# Reading a minibinder interface on a plant PH domain protein

Target, a PH domain-containing protein from green plants: MASFWRAVMGSSTEPDALADGVEFWSNPERGGWLTKQGEYIKTWRRRWFVLKQGKLFWFKDHVVNRSSVPRGVIPVATCLTVKGAEDVINRQFAFELSTHRETMYFIADSEKEKEEWINSIGRSIVQHSRSITEREVVDYDSARVAEASRDQ

Starting minibinder, 66 residues: MSLAERLAELLRKYGVKVYRVSEDSKGYISISTDQGIVFVLDGRFVYALKSPKSYEKFEKVVRDVQ

Predicted starting complex, target first:
């Protein structure tokens, strides 16, 4: 049913191309719950995040296997900075990832989780910064509104 | 002095407490501090900072070390 996915996403790219060969279901560099602000509709959603091979994926559910479909993906090499953001958005344990185009905000469950995420992402950025483009950043949680506006 | 050692020395001059300096055989440098970690590879610097208040200080250190 590849055509089904094309209609939903507004492109010919198949869903498994989002992973780009990354086996996000096994031996992740880091996995855990974070609350992420949506890209176009600024709502907060709790998602299961997986960092592996220079990509940060998120899912609705913590049970992730090879058949799971990510709700979104960020190639970390497109990120310029990762740092705490508690004073920026007035939320405890908040941190941000910034690219040339946007800043994304996340809320961790504790100070320890916030620091470990920031450190893990920072290390991944420096290791992978030469192999990824910004056009690979995708957030399907906000995509319906974004896909409607893309016709411009 | 190596880049890692120079960077750590400047961080200390700016009042940053440095816990660990490491460099591996591929040239990955990590400097663990009380305000976050600086990662370096191939001339790229990435800061994993606990607070945005540290950002300008770390930018100045990185600029001055180069």

The site combines a target strand, Thr81 to Gly84, with a helical stretch from Lys114 to Gln127 and the loop beyond it. The strand offers backbone hydrogen bonds, while the helix mixes polar side chains with a nonpolar surface formed by Ile118, Gly122, Ile125 and Val126. All structures and outcomes here are inferred by computation, not measured.

## Variant 1

Problem: Binder Leu49, on strand 4, makes a backbone hydrogen bond with target Gly84. What happens with alanine in place of Leu49?

Solution: The variant far outperforms the start in silico, and Ala49 is carried forward. The backbone bond remains, although binder Tyr28 loses contact with target Gln127. A smaller side chain may let the two strands meet more easily.

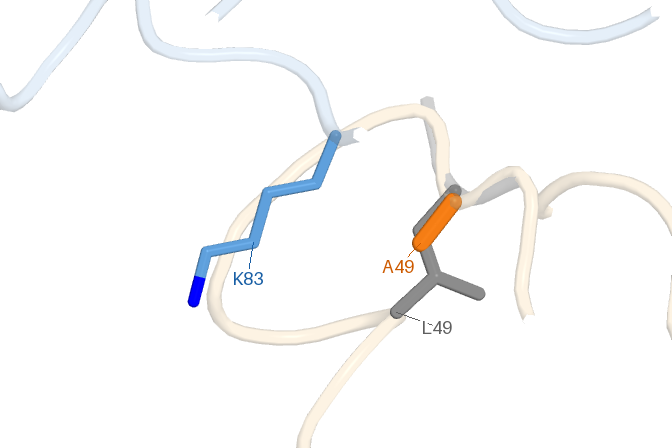
Alanine (orange, new) in place of Leu49 (gray, old), with target Lys83 (blue). In every panel, a dashed line is a polar contact in that particular model; the discussion ignores those that don't recur across predictions.

## Variant 2

Problem: Binder Phe39, on strand 3, rests against target Gly122, Arg123 and Val126. How does isoleucine in place of Phe39 fare?

Solution: It heavily underperforms the best design so far, and no reliable complex is predicted. Glycine leaves room on the helix for a flat ring, which branched isoleucine probably cannot imitate.

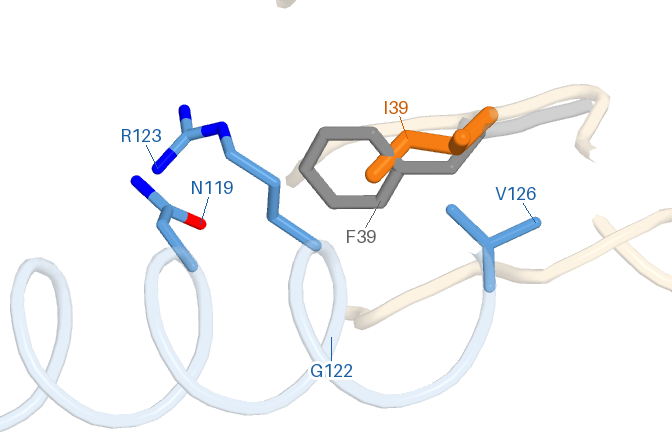
Isoleucine in place of Phe39, overlaid on the earlier pose beside target Asn119, Gly122, Arg123 and Val126.

## Variant 3

Problem: Binder loop residue Lys50 hydrogen-bonds through its backbone to target Lys114 and lies against Glu115, forming a salt bridge. What follows from alanine in place of Lys50?

Solution: The design underperforms by a wide margin, and its placement becomes uncertain. Losing the positive charge and long side chain next to target Glu115 is the likely cause.

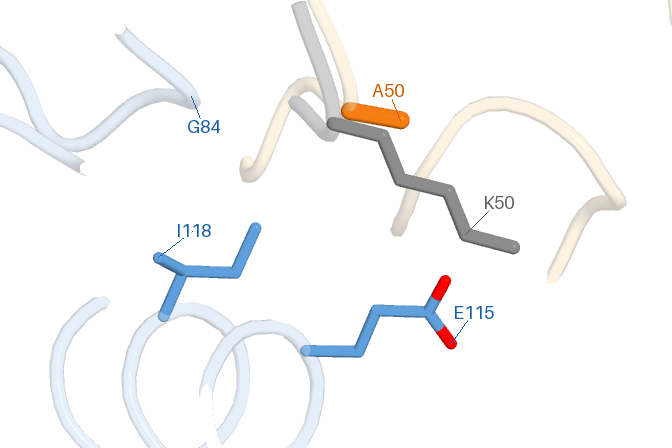
Alanine in place of Lys50, overlaid on the earlier pose beside target Gly84, Glu115 and Ile118.

## Variant 4

Problem: Binder Tyr55, on helix 2, leans on target Thr81 and Lys83. What does phenylalanine in place of Tyr55 do?

Solution: This variant greatly underperforms in silico, with no dependable binding geometry. Only the hydroxyl is removed, which suggests that it matters, though the contacts reveal no hydrogen-bond partner on the target.

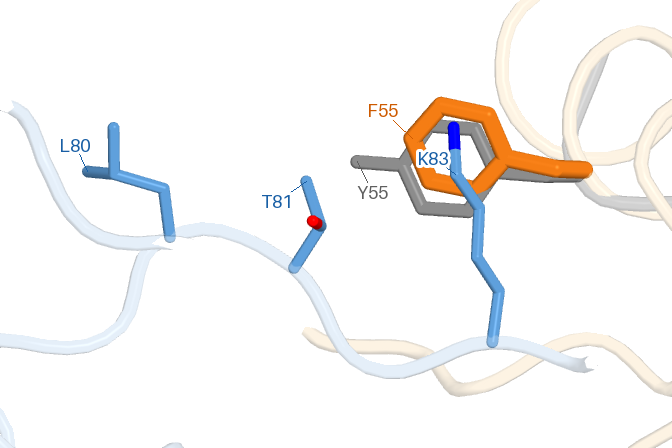
Phenylalanine in place of Tyr55, overlaid on the earlier pose beside target Leu80, Thr81 and Lys83.

## Variant 5

Problem: At the same contact with target Thr81 and Lys83, what about leucine in place of Tyr55?

Solution: Leucine also underperforms severely, leaving the complex unresolved. It has neither ring nor hydroxyl, and hydrophobicity alone seems insufficient here.

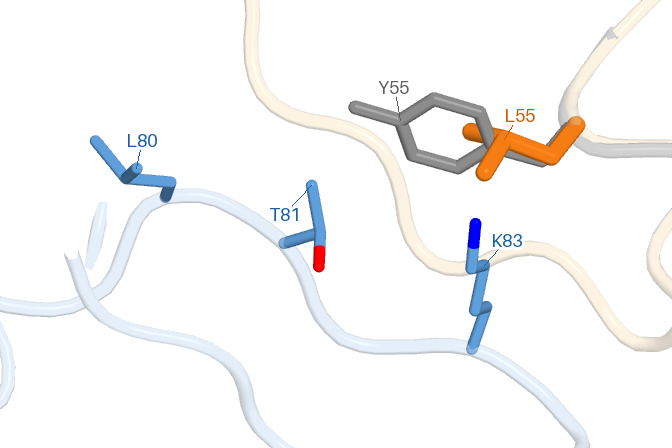
Leucine in place of Tyr55, overlaid on the earlier pose beside target Leu80, Thr81 and Lys83.

## Variant 6

Problem: Binder Lys50 pairs its charge with target Glu115. How does the design respond to arginine in place of Lys50?

Solution: It underperforms sharply and cannot be placed reliably. The charge is unchanged, so arginine's longer reach and broader tip may fit this spot poorly.

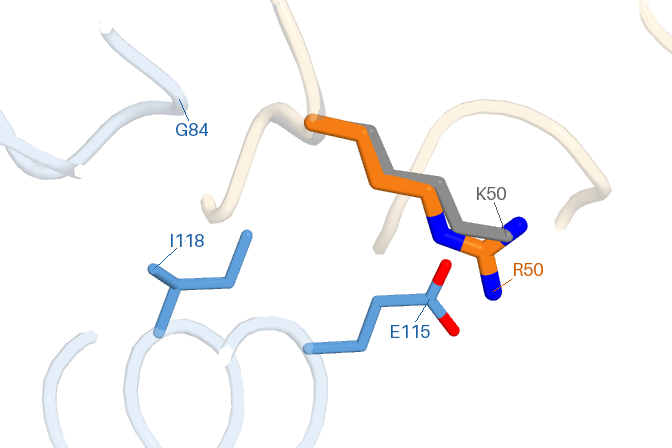
Arginine in place of Lys50, overlaid on the earlier pose beside target Gly84, Glu115 and Ile118.

## Variant 7

Problem: Binder Tyr47, on strand 4, only grazes target Val82. What comes of leucine in place of Tyr47?

Solution: The variant outperforms the best design so far, and Leu47 is kept alongside Ala49. Leucine meets target Val82 just as lightly, so the contacts do not explain the gain.

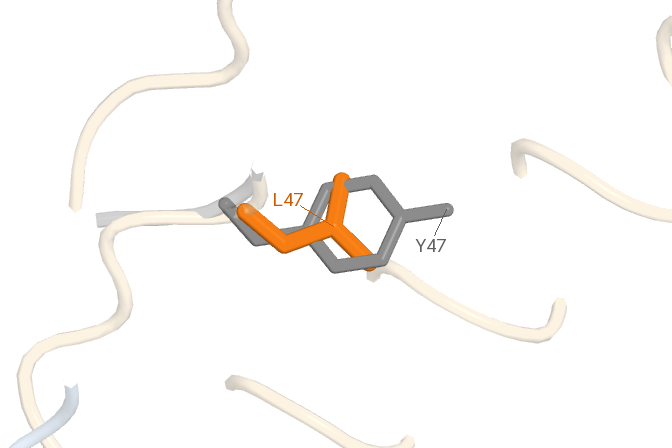
Leucine in place of Tyr47, with no target residue close enough to draw.

## Variant 8

Problem: Binder Tyr28, on strand 2, now contacts target Arg123 and Val126, while binder Tyr55 meets target Thr81 and Lys83. What happens with phenylalanine in place of Tyr28 and leucine in place of Tyr55?

Solution: The pair far underperforms in silico and yields no trustworthy arrangement. Leu55 causes a large loss by itself and could account for this one, so little can be concluded about Phe28.

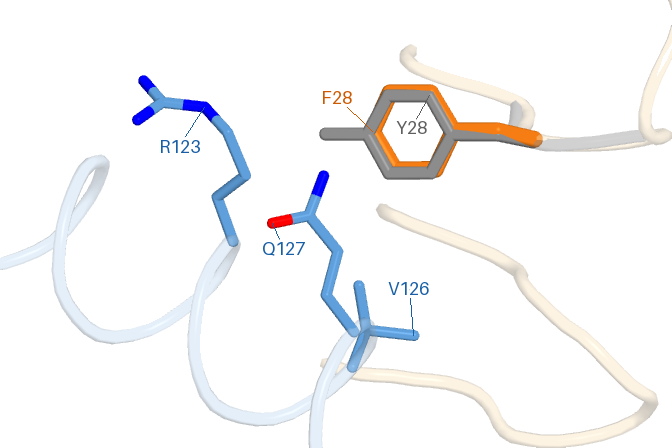
Phenylalanine in place of Tyr28, overlaid on the earlier pose beside target Arg123, Val126 and Gln127.

## Variant 9

Problem: Binder Val46, on strand 4, sits against target Gly122, Ile125 and Val126. What is the effect of phenylalanine in place of Val46?

Solution: By a large margin, it underperforms. The binder docks differently, with Phe46 against target Leu80, Thr81 and Ile125. The ring is probably too big for the space valine fills.

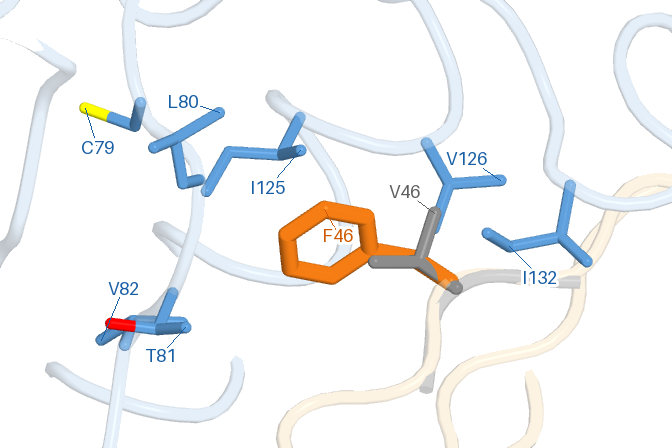
Phenylalanine in place of Val46, with the old binder overlaid on the new pose near target Leu80, Thr81, Ile125 and Val126.

## Variant 10

Problem: Binder Ala49 bonds to target Gly84, backbone to backbone. How does serine in place of Ala49 compare?

Solution: Serine underperforms in silico, although the bond survives. Small size is apparently not enough, and a hydroxyl may be less welcome here than a plain methyl group.

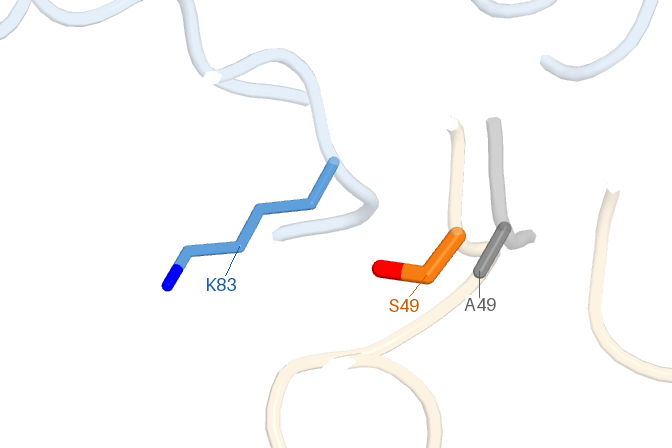
Serine in place of Ala49, with target Lys83.

## Variant 11

Problem: Binder Ile37, on strand 3, contacts target Asn119, and binder Pro52, on helix 2, brushes target Gly84 and Val88. What follows from threonine in place of Ile37 and arginine in place of Pro52?

Solution: Together they outperform the best design so far, and both are carried forward. Thr37 hydrogen-bonds to target Asn119, while Arg52 only skims target Gly84, Asp87 and Val88. Giving the asparagine a polar partner plausibly helps, but neither replacement is tested alone.

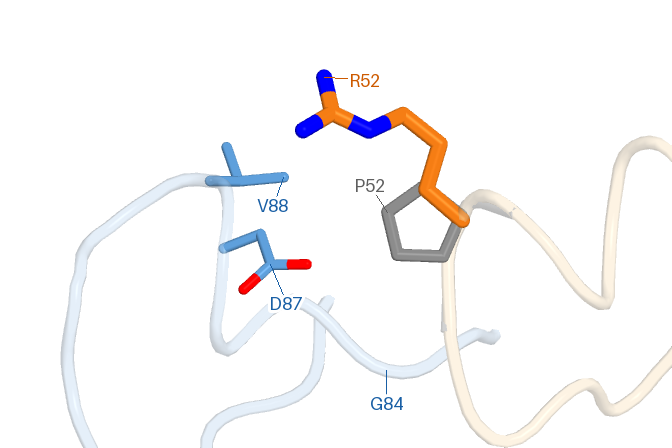
Arginine in place of Pro52, with target Gly84, Asp87 and Val88.

## Variant 12

Problem: Binder Ala49 still holds its backbone bond to target Gly84. What does isoleucine in place of Ala49 do?

Solution: The variant underperforms. The bond persists, and binder Arg52 gains contact with target Val88 and a salt bridge to Glu96, but also approaches the like charge of Lys83. As with leucine, bulk at position 49 seems unfavorable.

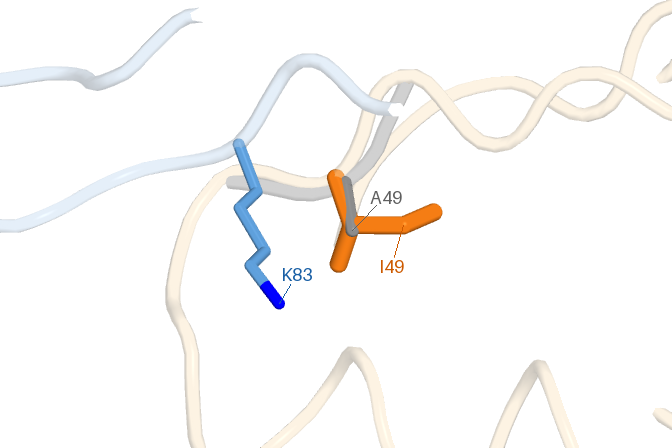
Isoleucine in place of Ala49, with target Lys83.

## Variant 13

Problem: Binder Val65, on helix 2, makes no lasting contact with the target. What happens with leucine in place of Val65?

Solution: The two designs are about level in silico, and Val65 stays. Leucine does not engage the target consistently either, which probably explains the tie.

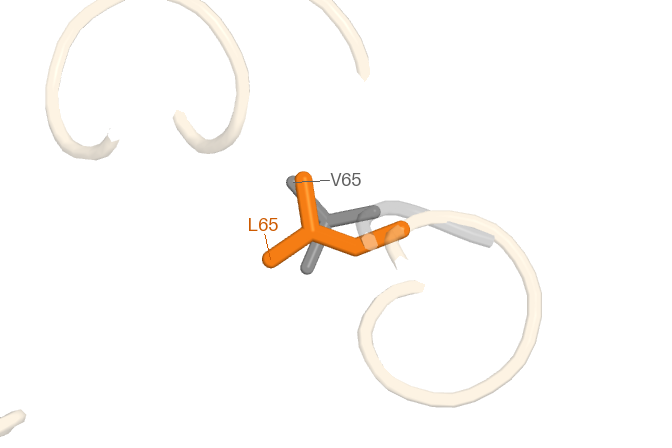
Leucine in place of Val65, with no target residue close enough to draw.

## Variant 14

Problem: Binder Tyr28 now lies against target Val126 and Gln127. How does phenylalanine in place of Tyr28 fare alone?

Solution: It roughly matches the best design so far, which keeps Tyr28. Phe28 contacts target Arg123, Val126 and Gln127, so the ring seems sufficient without a hydroxyl. This supports Leu55 as the source of the loss in variant 8.

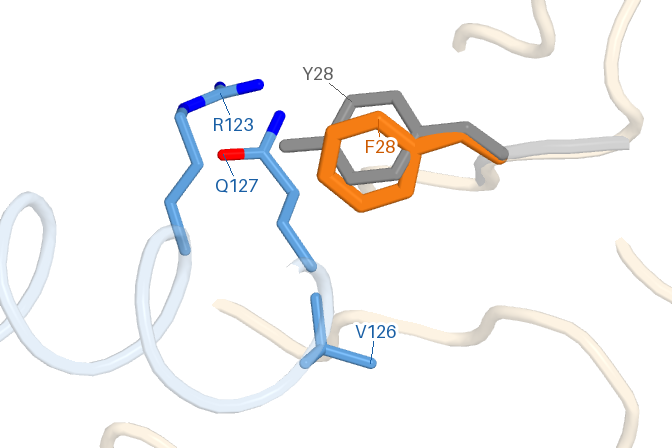
Phenylalanine in place of Tyr28, with target Arg123, Val126 and Gln127.

## Variant 15

Problem: Binder Arg44, on strand 4, hydrogen-bonds to the backbone of target Val126 and Ser129 and runs along Ser129 and Arg130. What comes of tyrosine in place of Arg44?

Solution: In silico, the replacement underperforms. Tyr44 makes only glancing contact with target Val126, although binder Asp42 gains a salt bridge to target Arg130. That apparently cannot make up for arginine's hydrogen bonds at the end of the helix.

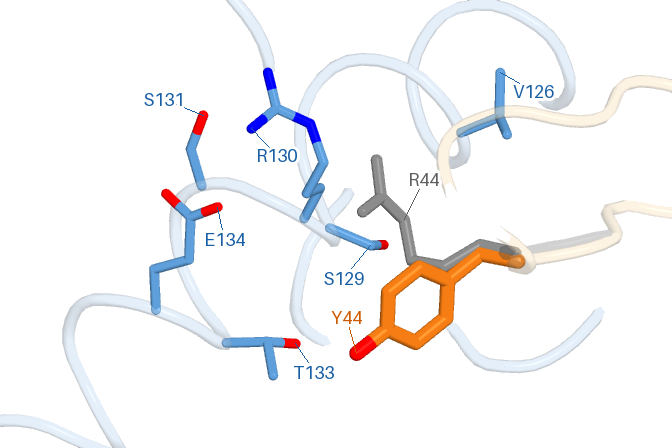
Tyrosine in place of Arg44, with target residues including Val126, Ser129 and Arg130.

## Variant 16

Problem: Binder Leu47 has only faint contact with target Val82. What about alanine in place of Leu47?

Solution: Performance is about unchanged, and Leu47 stays. Alanine grazes target Val82 too, so the earlier gain may owe more to removing tyrosine than to adding leucine.

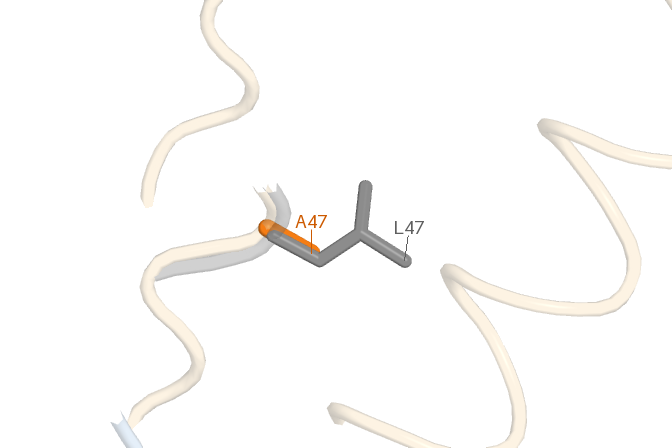
Alanine in place of Leu47, with no target residue close enough to draw.

## Variant 17

Problem: Binder Leu47 brushes target Val82, and binder Tyr55 rests on target Thr81 and Lys83. What results from valine in place of Leu47 and lysine in place of Tyr55?

Solution: The combination greatly underperforms, though both positions keep their partners. Lys55 is the likelier cause, since it puts a positive charge beside target Lys83 and position 47 tolerates alanine, but the two effects are not separated.

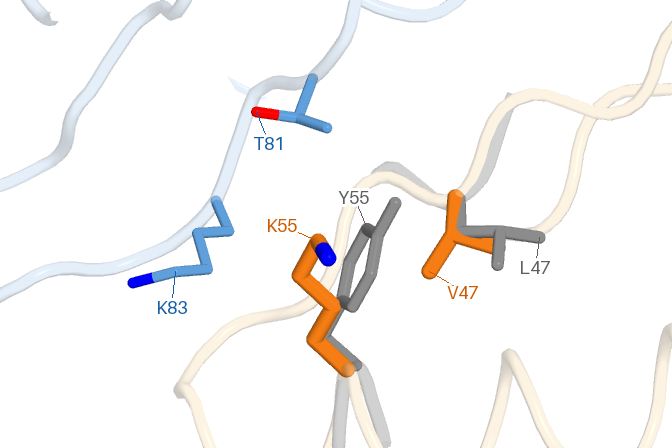
Lysine in place of Tyr55 and valine in place of Leu47, with target Thr81 and Lys83.

## Variant 18

Problem: Binder Phe39 covers target Asn119, Gly122, Arg123 and Val126, and binder Ala48, on strand 4, meets target Ile118. How do tyrosine in place of Phe39 and asparagine in place of Ala48 fare?

Solution: They underperform heavily in silico, and no convincing complex emerges. Each adds size and polarity where the fit is probably close, so either or both could be responsible.

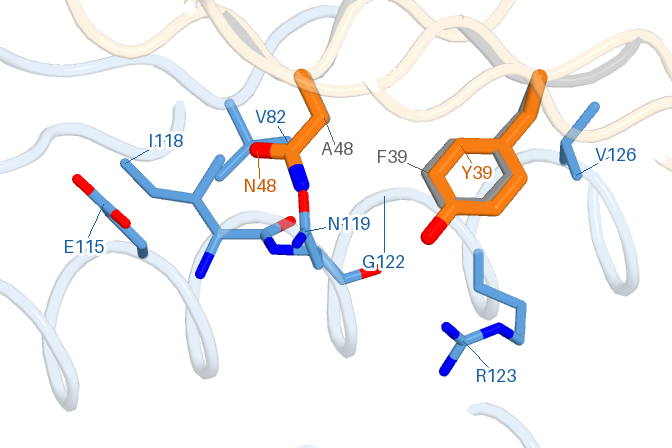
Tyrosine in place of Phe39 and asparagine in place of Ala48, overlaid on the earlier pose near target Ile118, Asn119, Gly122, Arg123 and Val126.

## Variant 19

Problem: Binder Phe39 covers that same helical patch, while its strand neighbor Val40 lightly meets target Val126. What happens with glutamine in place of Phe39 and leucine in place of Val40?

Solution: The variant far underperforms the best design so far. The binder moves on the target, and Gln39 hydrogen-bonds to the backbone of target Asn119 and Arg123 while touching Gly122. Leu40 has no consistent target partner, and binder Arg44 stops resting against target Arg130. Losing the ring is a plausible cause, though Leu40 may contribute.

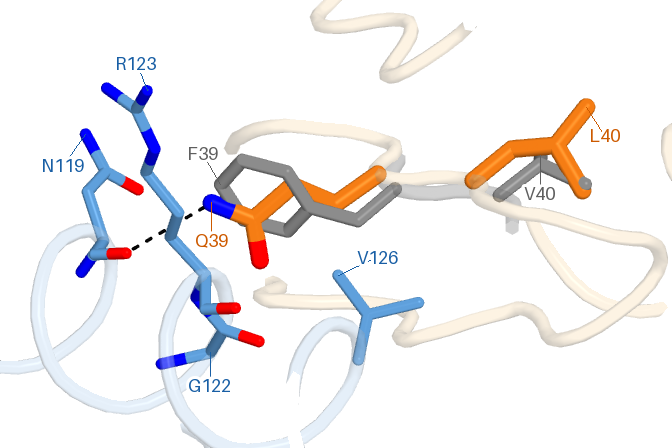
Glutamine in place of Phe39 and leucine in place of Val40, with target Asn119, Gly122, Arg123 and Val126.

## The best design overall

Variant 11, carrying Thr37, Leu47, Ala49 and Arg52, is the best of the series. It far outperforms the start in silico, and its interface is predicted with confidence.

Final sequence: MSLAERLAELLRKYGVKVYRVSEDSKGYISISTDQGTVFVLDGRFVLAAKSRKSYEKFEKVVRDVQ

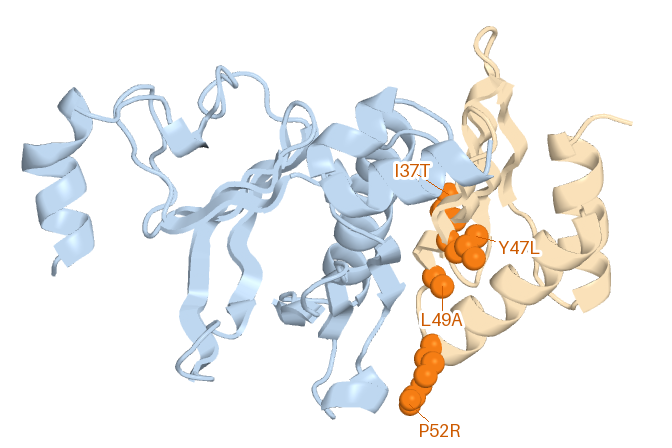
The final complex, with the target pale blue, the binder pale orange and side chains that differ from the start as orange spheres.

## What this target wants from a binder

Against the target helix, the predictions favor closely fitting nonpolar side chains: the binder's flat Phe39 and compact Val46 over target Gly122 and Val126, with small Ala48 beside target Ile118. Either tyrosine or phenylalanine serves at binder position 28.

Around that patch, they favor specific polar partners: binder Lys50 for target Glu115, and binder Arg44 for the backbone of target Val126 and Ser129. Binder Thr37 appears to suit target Asn119, though its benefit is seen only together with Arg52.

Along the target strand, they favor small, nonpolar alanine at binder position 49, whose backbone pairs with target Gly84, and a complete tyrosine at 55 against target Thr81 and Lys83. Leucine or alanine suits binder position 47.

The computed results argue against bulk at binder positions 46 and 49, serine at 49, tyrosine at 44 or 47, and giving up the ring at 39. Even conservative replacements need caution: arginine in place of Lys50 and phenylalanine in place of Tyr55 both carry large predicted losses.